Q: The target is an MSP domain-containing protein from Paramecium: MIATEQFDCLPIEEVSTMLGSIQMKEYPIFDVQKGVLTKKKVKYHNYDDEEIEIRFECEQSQYCTVNDKVVKIPPKGLDFLRIRILVPSNCQEHQISLTVDAHDKQTGLIKQKIIFKLNVVNP

The starting antibody Fv, with each chain numbered sequentially, is: VH: QVQLVQSGAEVKKPGSSVKVSCKASGYTSTNPVVSWVRQAPGQGLEYLGIILFGNGVTNYNEKFKGRVTITADKSTSTAYMELSSLRSEDTAVYYCAREGEDDDDDDSLFDVWGQGTMVTVSS VL: DVVMTQSPLSLPVTLGQPASISCRSSQSLLNSDGDEALYWFQQRPGQSPRRLIYKASNRDSGVPDRFSGSGSGTDFTLKISRVEAEDVGVYYCMQTRSAPYTFGQGTKLEIK

A model of the two together, with the target as the first chain:
Amino acid sequence: MIATEQFDCLPIEEVSTMLGSIQMKEYPIFDVQKGVLTKKKVKYHNYDDEEIEIRFECEQSQYCTVNDKVVKIPPKGLDFLRIRILVPSNCQEHQISLTVDAHDKQTGLIKQKIIFKLNVVNP
Amino acid sequence: QVQLVQSGAEVKKPGSSVKVSCKASGYTSTNPVVSWVRQAPGQGLEYLGIILFGNGVTNYNEKFKGRVTITADKSTSTAYMELSSLRSEDTAVYYCAREGEDDDDDDSLFDVWGQGTMVTVSS
Amino acid sequence: DVVMTQSPLSLPVTLGQPASISCRSSQSLLNSDGDEALYWFQQRPGQSPRRLIYKASNRDSGVPDRFSGSGSGTDFTLKISRVEAEDVGVYYCMQTRSAPYTFGQGTKLEIK
């Protein structure tokens, strides 16, 4: 991980499966300290020959926020999902699963679901 | 040019409450992250807590839990910090500080500070 | 809470001479991603704090290259290679490894 960015880039270590037309991508578990803001980013690839427009949305919005603007990705290009995680100090969970939906703005459908697993640690 | 502009100085009696505002301007994003810090006269810096505008989640320094409430109004890009049951020891300059833009690649933790709000608690 | 201890608390320096400020934490500030969760701030008289160094050793843009940060784990140092008149103020270290975030007591730099 390169220290020149405010978001830590997660390694591309994903399990990719299909659930109908939706691609499911799952990243390895990582630690999150309670009460400390954690920032991560992952590459999102456009494998199509056309520009795509993606709106990200975190299903567990009580623990995270993601890009608030639509991401436009050129043909065969890439951009980043940026995720901010804050697990409150009074949280009693030891593990949290976050699912981020990648909505294709042009079709109105979910193109991918991106799954992060958090190991919630105390300071 | 991101700026944090705080409300003006306050003089309060012991036992009352104070609410300091921090308006973020120059943002390209509606989901800033704001922290609050105070500094008693001639003393060092003390962290109070944090709020994520995007989901409204907060985390507080336990020293102030029960007396500090941090809120945000996304429509006005304004964070608020309310401190209740004021004592003379709460006399301090109160600062807001924030993370940079969501898409900024540089580390933005506490990179922009408000001008400070003097709160004086005296009988 | 993580205790941050700065030394010295008062630092009179002759113009043009080097200055060194130590910051020690009660536990390691090394994150699992390899970054040190240690920041340095300058507060000039009558002003808000200004960030100088992020993640122990990275200088913010607009900060003169005479400022440098170093250290790891529990021991960190801010150095000024040649002190100038504009460097007068109080310097704080801060950790973000564990909540709540905590600051050192501050080091007051003065020209003697």

A: All structures and binding outcomes here come from computed models of the complex, not from measurements.

Q: How would you characterise the impact on the bound state of glutamate in place of VH Val57, aspartate in place of VH Glu101 and serine in place of VL Asp60?

A: The predicted bound state is essentially unaltered, so the start remains the working design. VH Glu57 lies against target Gln62 and Leu86 as valine does, and neither of the other new residues makes steady contact.

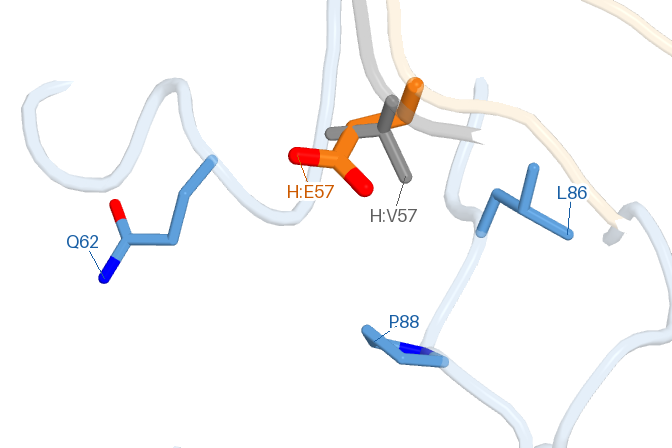
Glutamate (orange) in place of VH Val57 (gray), with target Gln62, Leu86 and Pro88 in blue. Here and below, any dashes link polar atoms that lie close in one sampled model; only those that persist from model to model count as bonds in the text.

Q: Glutamine in place of VH Val57, glutamate in place of VH Asp104 and glycine in place of VL Ser98: keep or toss?

A: Toss; predicted binding worsens. VH Gln57 adds hydrogen bonds to the target backbone at Gln62, Cys64 and Leu86. However, VH Glu104 loses a backbone hydrogen bond to target Gln6, and VL Gly98 gives up packing against target Pro123. Those losses may outweigh the gain.

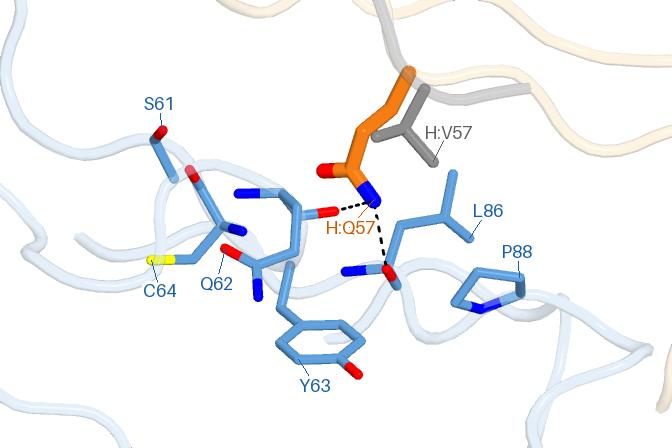
Glutamine in place of VH Val57, with target Gln62, Tyr63, Cys64 and Leu86.

Q: With aspartate in place of VH Glu101 and serine in place of VL Ala99, does the mutant bind more tightly than the working design?

A: Yes, more tightly in the prediction, so both mutations carry forward. Their own contacts don't explain it: VH Asp101 has no steady partner, and VL Ser99 rests on target Gly35 as alanine does. New salt bridges elsewhere may help, from VH Asp105 to target Lys41 and VL Asp33 to target Lys40.

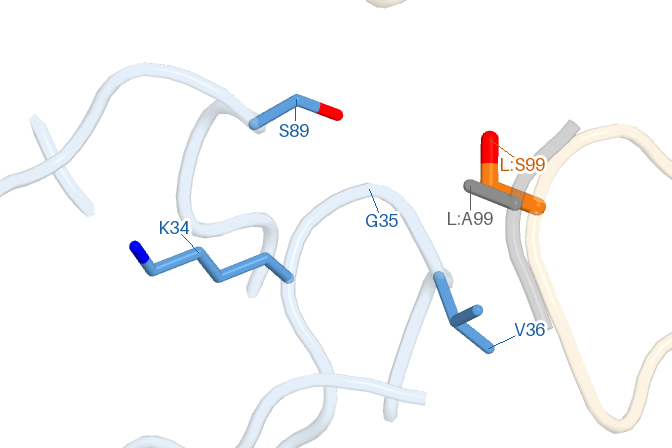
Serine in place of VL Ala99, with target Lys34, Gly35 and Val36.

Q: Is binding predicted to be stronger with aspartate in place of VH Asn31, glutamate in place of VH Val33 and tryptophan in place of VH Asp104?

A: Yes, it appears stronger, and this becomes the working design. Where aspartate only grazes target Arg82, VH Trp104 spreads across target Lys39, Lys40, Arg82, Ile83 and Arg84. A broad ring plausibly suits the long carbon stems of lysine and arginine. VH Glu33 keeps contact with target Leu37 and adds a salt bridge to target Lys39, while VH Asp31 gains a backbone hydrogen bond to target Arg84. No single mutation can take the credit.

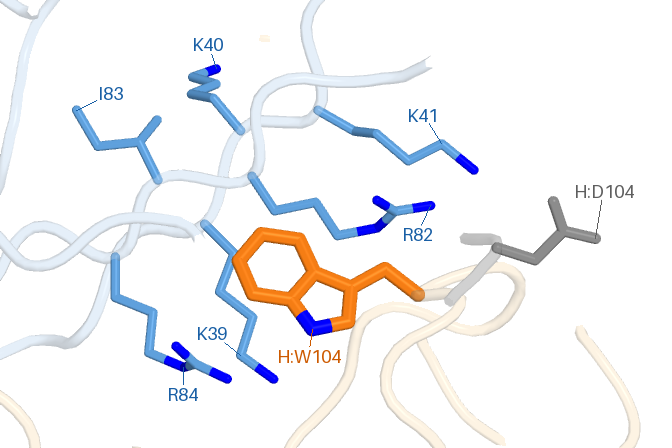
Tryptophan in place of VH Asp104, with target Lys39 to Lys41 and Arg82 to Arg84.

Q: I'm worried that aspartate in place of VH Asn55 and arginine in place of VH Ser108 might wreck binding. Should I be?

A: Yes, binding is predicted to worsen sharply, with no reliable model of the complex. In the working design, VH Asn55 hydrogen-bonds to the backbone of target Ser61 and rests against target Thr65. Aspartate lacks the amide's hydrogen-bond donor, and arginine might be repelled by nearby target Lys39.

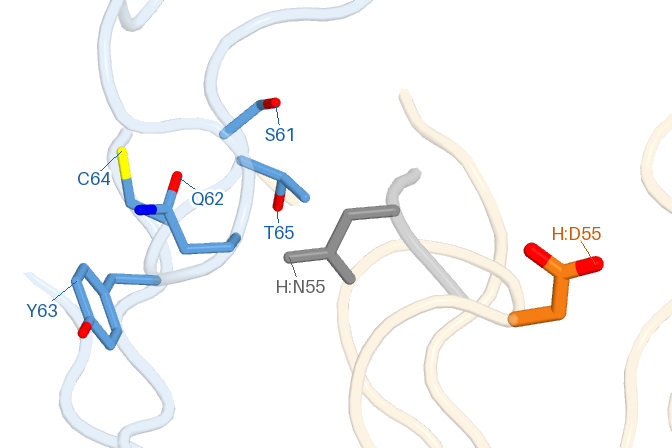
Aspartate in place of VH Asn55, overlaid on the working design's pose, with target Ser61 to Thr65.

Q: How does a mutant with asparagine in place of VH Asp31, aspartate in place of VH Trp104 and isoleucine in place of VH Leu109 stack up against the working design?

A: Far behind it on predicted binding. The tryptophan's broad packing gives way to a backbone hydrogen bond with target Arg84. VH Asn31 loses its hydrogen bonds, and VH positions 33, 50 and 109 all come off target Leu37. Lost packing probably accounts for much of the drop.

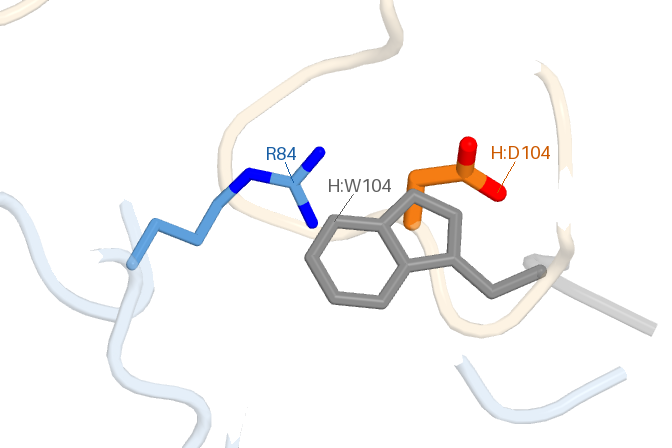
Aspartate in place of VH Trp104, with target Arg84 and the earlier binder overlaid on the new pose.

Q: What happens to the bound state with arginine in place of VH Asn55 and alanine in place of VH Thr58?

A: It is predicted to be greatly destabilised, and the binder cannot be placed with confidence. VH Thr58 only brushes target Leu86, so suspicion falls on arginine, which may be too long to reproduce the asparagine's bond to target Ser61.

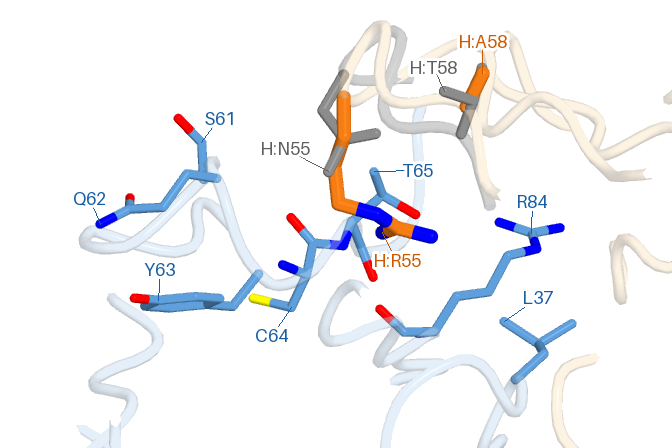
Arginine in place of VH Asn55 and alanine in place of VH Thr58, overlaid on the working design's pose, with target Ser61 to Thr65.

Q: Lysine in place of VH Leu52 and arginine in place of VL Tyr101: keep or toss?

A: Toss; predicted binding is far worse, and no dependable pose emerges. VH Leu52 normally nestles against target Leu37, Arg84 and Leu86, while VL Tyr101 touches target Val36 and hydrogen-bonds to the backbone of target Leu37. Positive charges probably fit poorly on this largely hydrophobic patch.

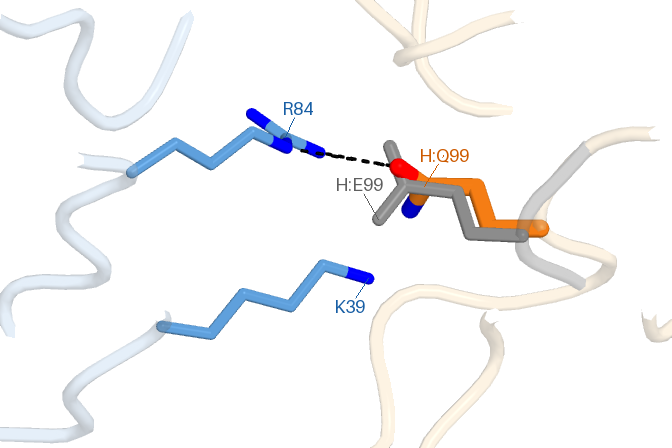
Lysine in place of VH Leu52, overlaid on the working design's pose, with target Leu37, Arg84 and Leu86.

Q: Does the mutant with glutamine in place of VH Glu99 and leucine in place of VL Thr96 bind more tightly?

A: No, it is predicted to bind far less tightly. VH Glu99 forms salt bridges with target Lys39 and Arg84, whereas neutral glutamine keeps only a hydrogen bond to the arginine. VL position 96 skims target Val36 either way, so the lost charge is the likelier cause.

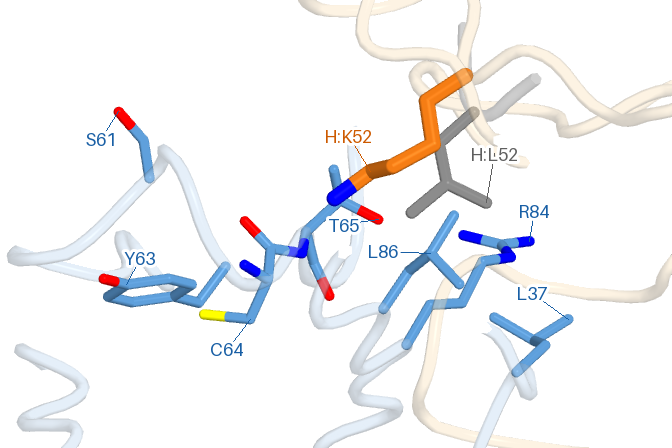
Glutamine in place of VH Glu99, with target Lys39 and Arg84.

Q: Is binding predicted to be stronger with glycine in place of VL Asn58 and aspartate in place of VL Ser98?

A: Yes, it appears stronger, and both mutations join the working design. VL Asp98 retains the packing against target Pro123 and adds a hydrogen bond to target Gln33, whose amide can donate to a carboxylate. VL position 58 has no steady contact before or after, so the aspartate seems the likelier contributor, though it is not isolated.

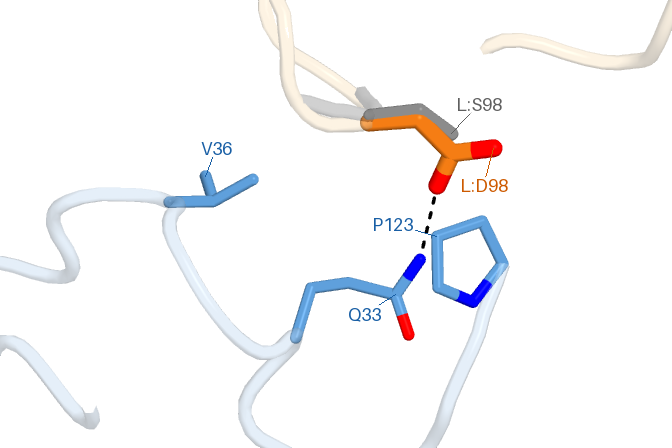
Aspartate in place of VL Ser98, with target Gln33, Val36 and Pro123.

Q: Should I worry about asparagine in place of VH Asp31 and lysine in place of VL Arg97?

A: No, predicted binding hardly moves, and the working design stays. VH Asn31 replaces a close approach of like charges with a backbone hydrogen bond to target Asp68, while VL Lys97 largely loses the contact with target Gln33. The effects may cancel, or both may be small.

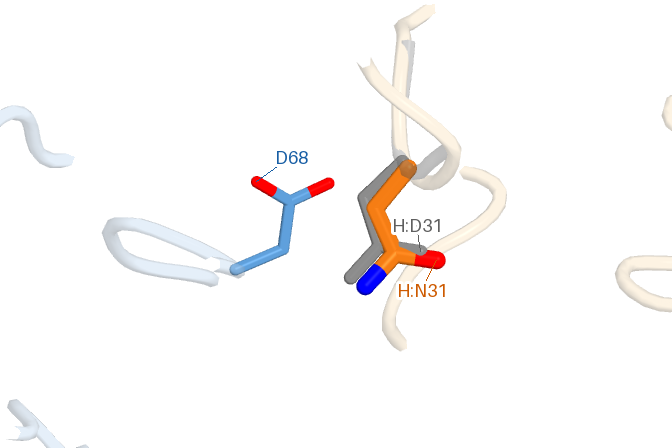
Asparagine in place of VH Asp31, with target Asp68.

Q: How does the mutant with glutamate in place of VH Pro32 and tryptophan in place of VH Leu52 compare with the working design?

A: It falls far behind in predicted binding, without a trustworthy structure. Tryptophan may be too bulky for the leucine's place beside target Leu37 and Leu86, and losing proline may reshape the first VH binding loop.

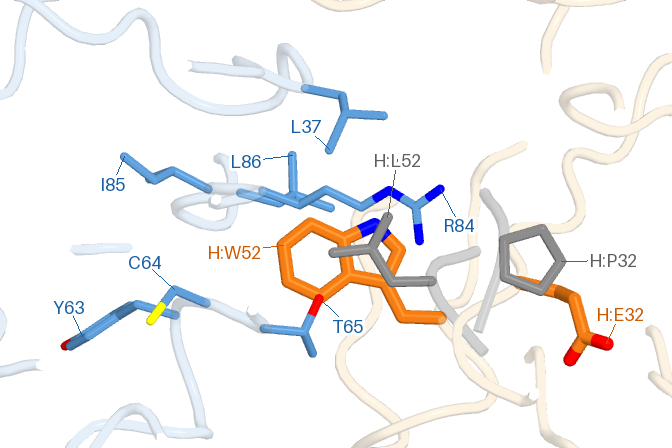
Tryptophan in place of VH Leu52 and glutamate in place of VH Pro32, with target Leu37, Arg84 and Leu86.

Q: How is the bound state affected by leucine in place of VH Asn55, leucine in place of VH Trp104 and asparagine in place of VL Ser99?

A: It is strongly destabilised in the prediction, and the new contacts are too uncertain to read. Leucine cannot supply the side-chain hydrogen bond to target Ser61, and it probably covers less of the target's basic strands than tryptophan. VL Asn99 might also crowd target Gly35.

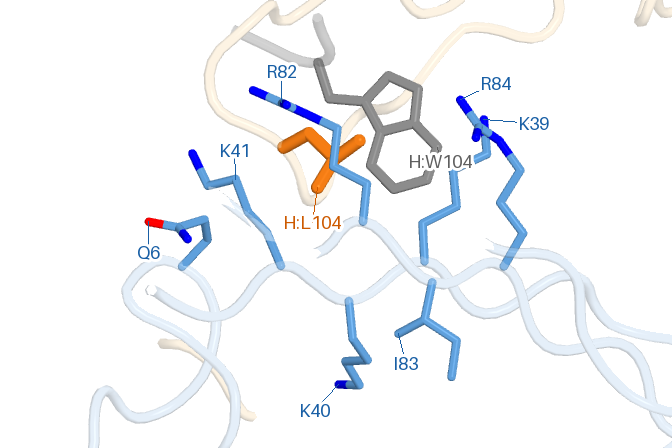
Leucine in place of VH Trp104, with target Lys39 to Lys41 and Arg82 to Arg84.

Q: Tyrosine in place of VH Ser29 and methionine in place of VH Ile50: keep or toss?

A: Toss; computed binding is much worse. Both add packing, VH Tyr29 with target Asp68 and VH Met50 with target Leu86. Yet VH Thr28 loses its backbone hydrogen bond to target Lys69, VH Glu33 its salt bridge to target Lys39, and VH Leu52 its contact with target Arg84. The new side chains may displace their neighbours.

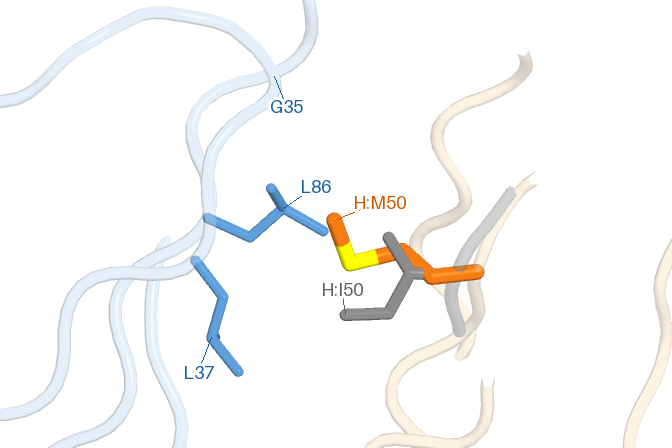
Methionine in place of VH Ile50, with target Gly35, Leu37 and Leu86.

Q: Is binding tighter with valine in place of VH Pro32, phenylalanine in place of VH Asn55 and tyrosine in place of VL Ser99?

A: No, it is predicted to be far weaker, with no convincing bound arrangement. Phenylalanine cannot make the asparagine's bond to target Ser61, tyrosine may not fit against target Gly35, and valine may alter the loop. Their effects cannot be separated.

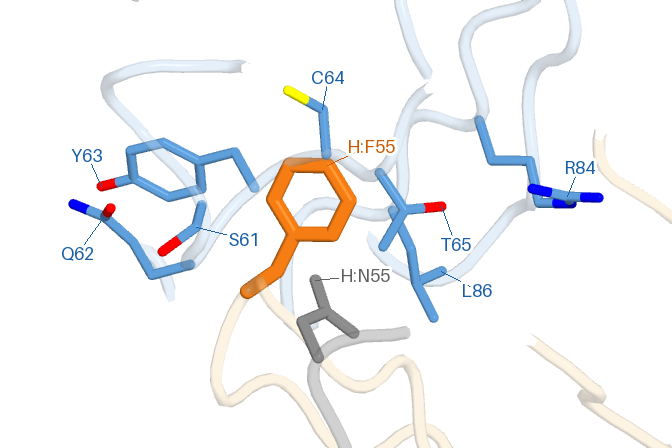
Phenylalanine in place of VH Asn55, overlaid on the working design's pose, with target Ser61 to Thr65.

Q: Is the mutant with arginine in place of VH Glu99 and isoleucine in place of VH Leu109 predicted to bind more strongly?

A: No, it appears to bind much more weakly. The salt bridges to target Lys39 and Arg84 vanish, and a positive charge now sits beside the latter. VH Trp104 also loses part of its packing. VH Leu109 makes little contact in this working design, so charge reversal is the likelier cause.

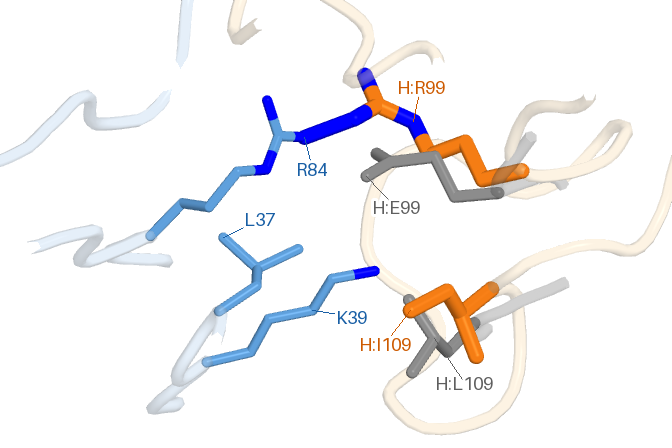
Arginine in place of VH Glu99 and isoleucine in place of VH Leu109, with target Leu37, Lys39 and Arg84.

Q: Should I be concerned about leucine in place of VH Asn55 and threonine in place of VL Arg97?

A: Yes, predicted binding drops steeply. VH Leu55 touches target Ser61 without hydrogen-bonding to it, and VL Thr97 scarcely reaches target Gln33. Every replacement of VH Asn55 fares badly, which suggests its small amide matters, although each comes with other mutations.

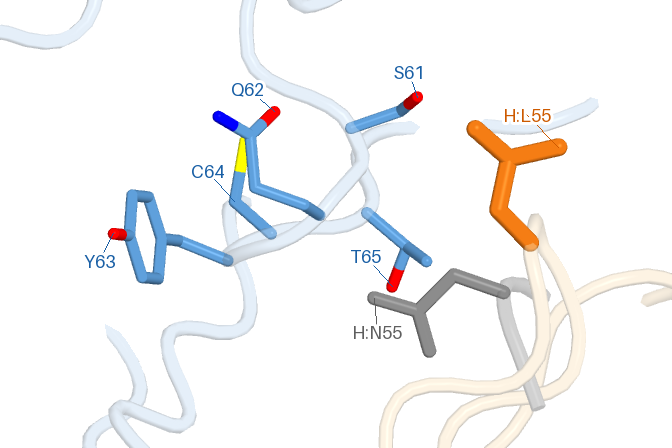
Leucine in place of VH Asn55, with target Ser61 to Thr65.

Q: Which design comes out best overall?

A: The one carrying VH Asp31, Glu33, Asp101 and Trp104 with VL Gly58, Asp98 and Ser99. Its interface is modelled with confidence, and it is predicted to bind far better than the start: VH: QVQLVQSGAEVKKPGSSVKVSCKASGYTSTDPEVSWVRQAPGQGLEYLGIILFGNGVTNYNEKFKGRVTITADKSTSTAYMELSSLRSEDTAVYYCAREGDDDWDDDSLFDVWGQGTMVTVSS VL: DVVMTQSPLSLPVTLGQPASISCRSSQSLLNSDGDEALYWFQQRPGQSPRRLIYKASGRDSGVPDRFSGSGSGTDFTLKISRVEAEDVGVYYCMQTRDSPYTFGQGTKLEIK

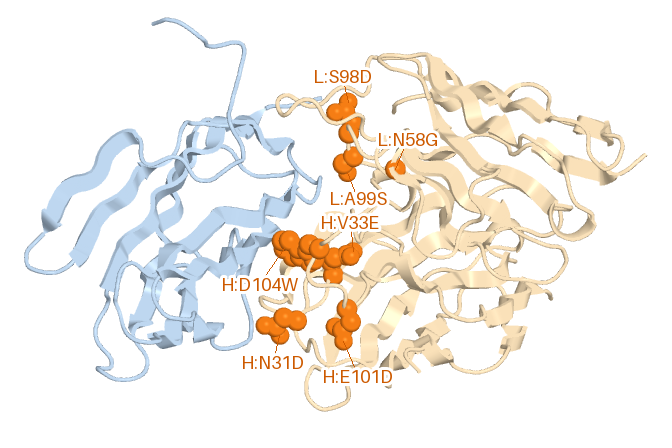
The whole complex, with the target pale blue, the binder pale orange and side chains that differ from the start as orange spheres.

Q: What does this target want from a binder?

A: The predictions favor acidic side chains facing its basic strands: VH Glu99 at target Lys39 and Arg84, supported by VH Glu33, VH Asp105 and VL Asp33 along target Lys39 to Lys41. They also favor a broad aromatic, VH Trp104, across those strands. Target Val36, Leu37 and Leu86 suit hydrophobic packing from VH Ile50, VH Leu52 and VL Tyr101. Compact polar residues complete the site: VH Asn55 at target Ser61, VL Asp98 at target Gln33 and VL Ser99 at target Gly35.

Since the mutations come in groups, the cautions are inferences. The predictions argue against removing the charge of VH Glu99, replacing VH Asn55, shrinking VH Trp104, or putting bulk or positive charge at VH position 52. Nor do they reward extra contacts that come at the cost of existing ones.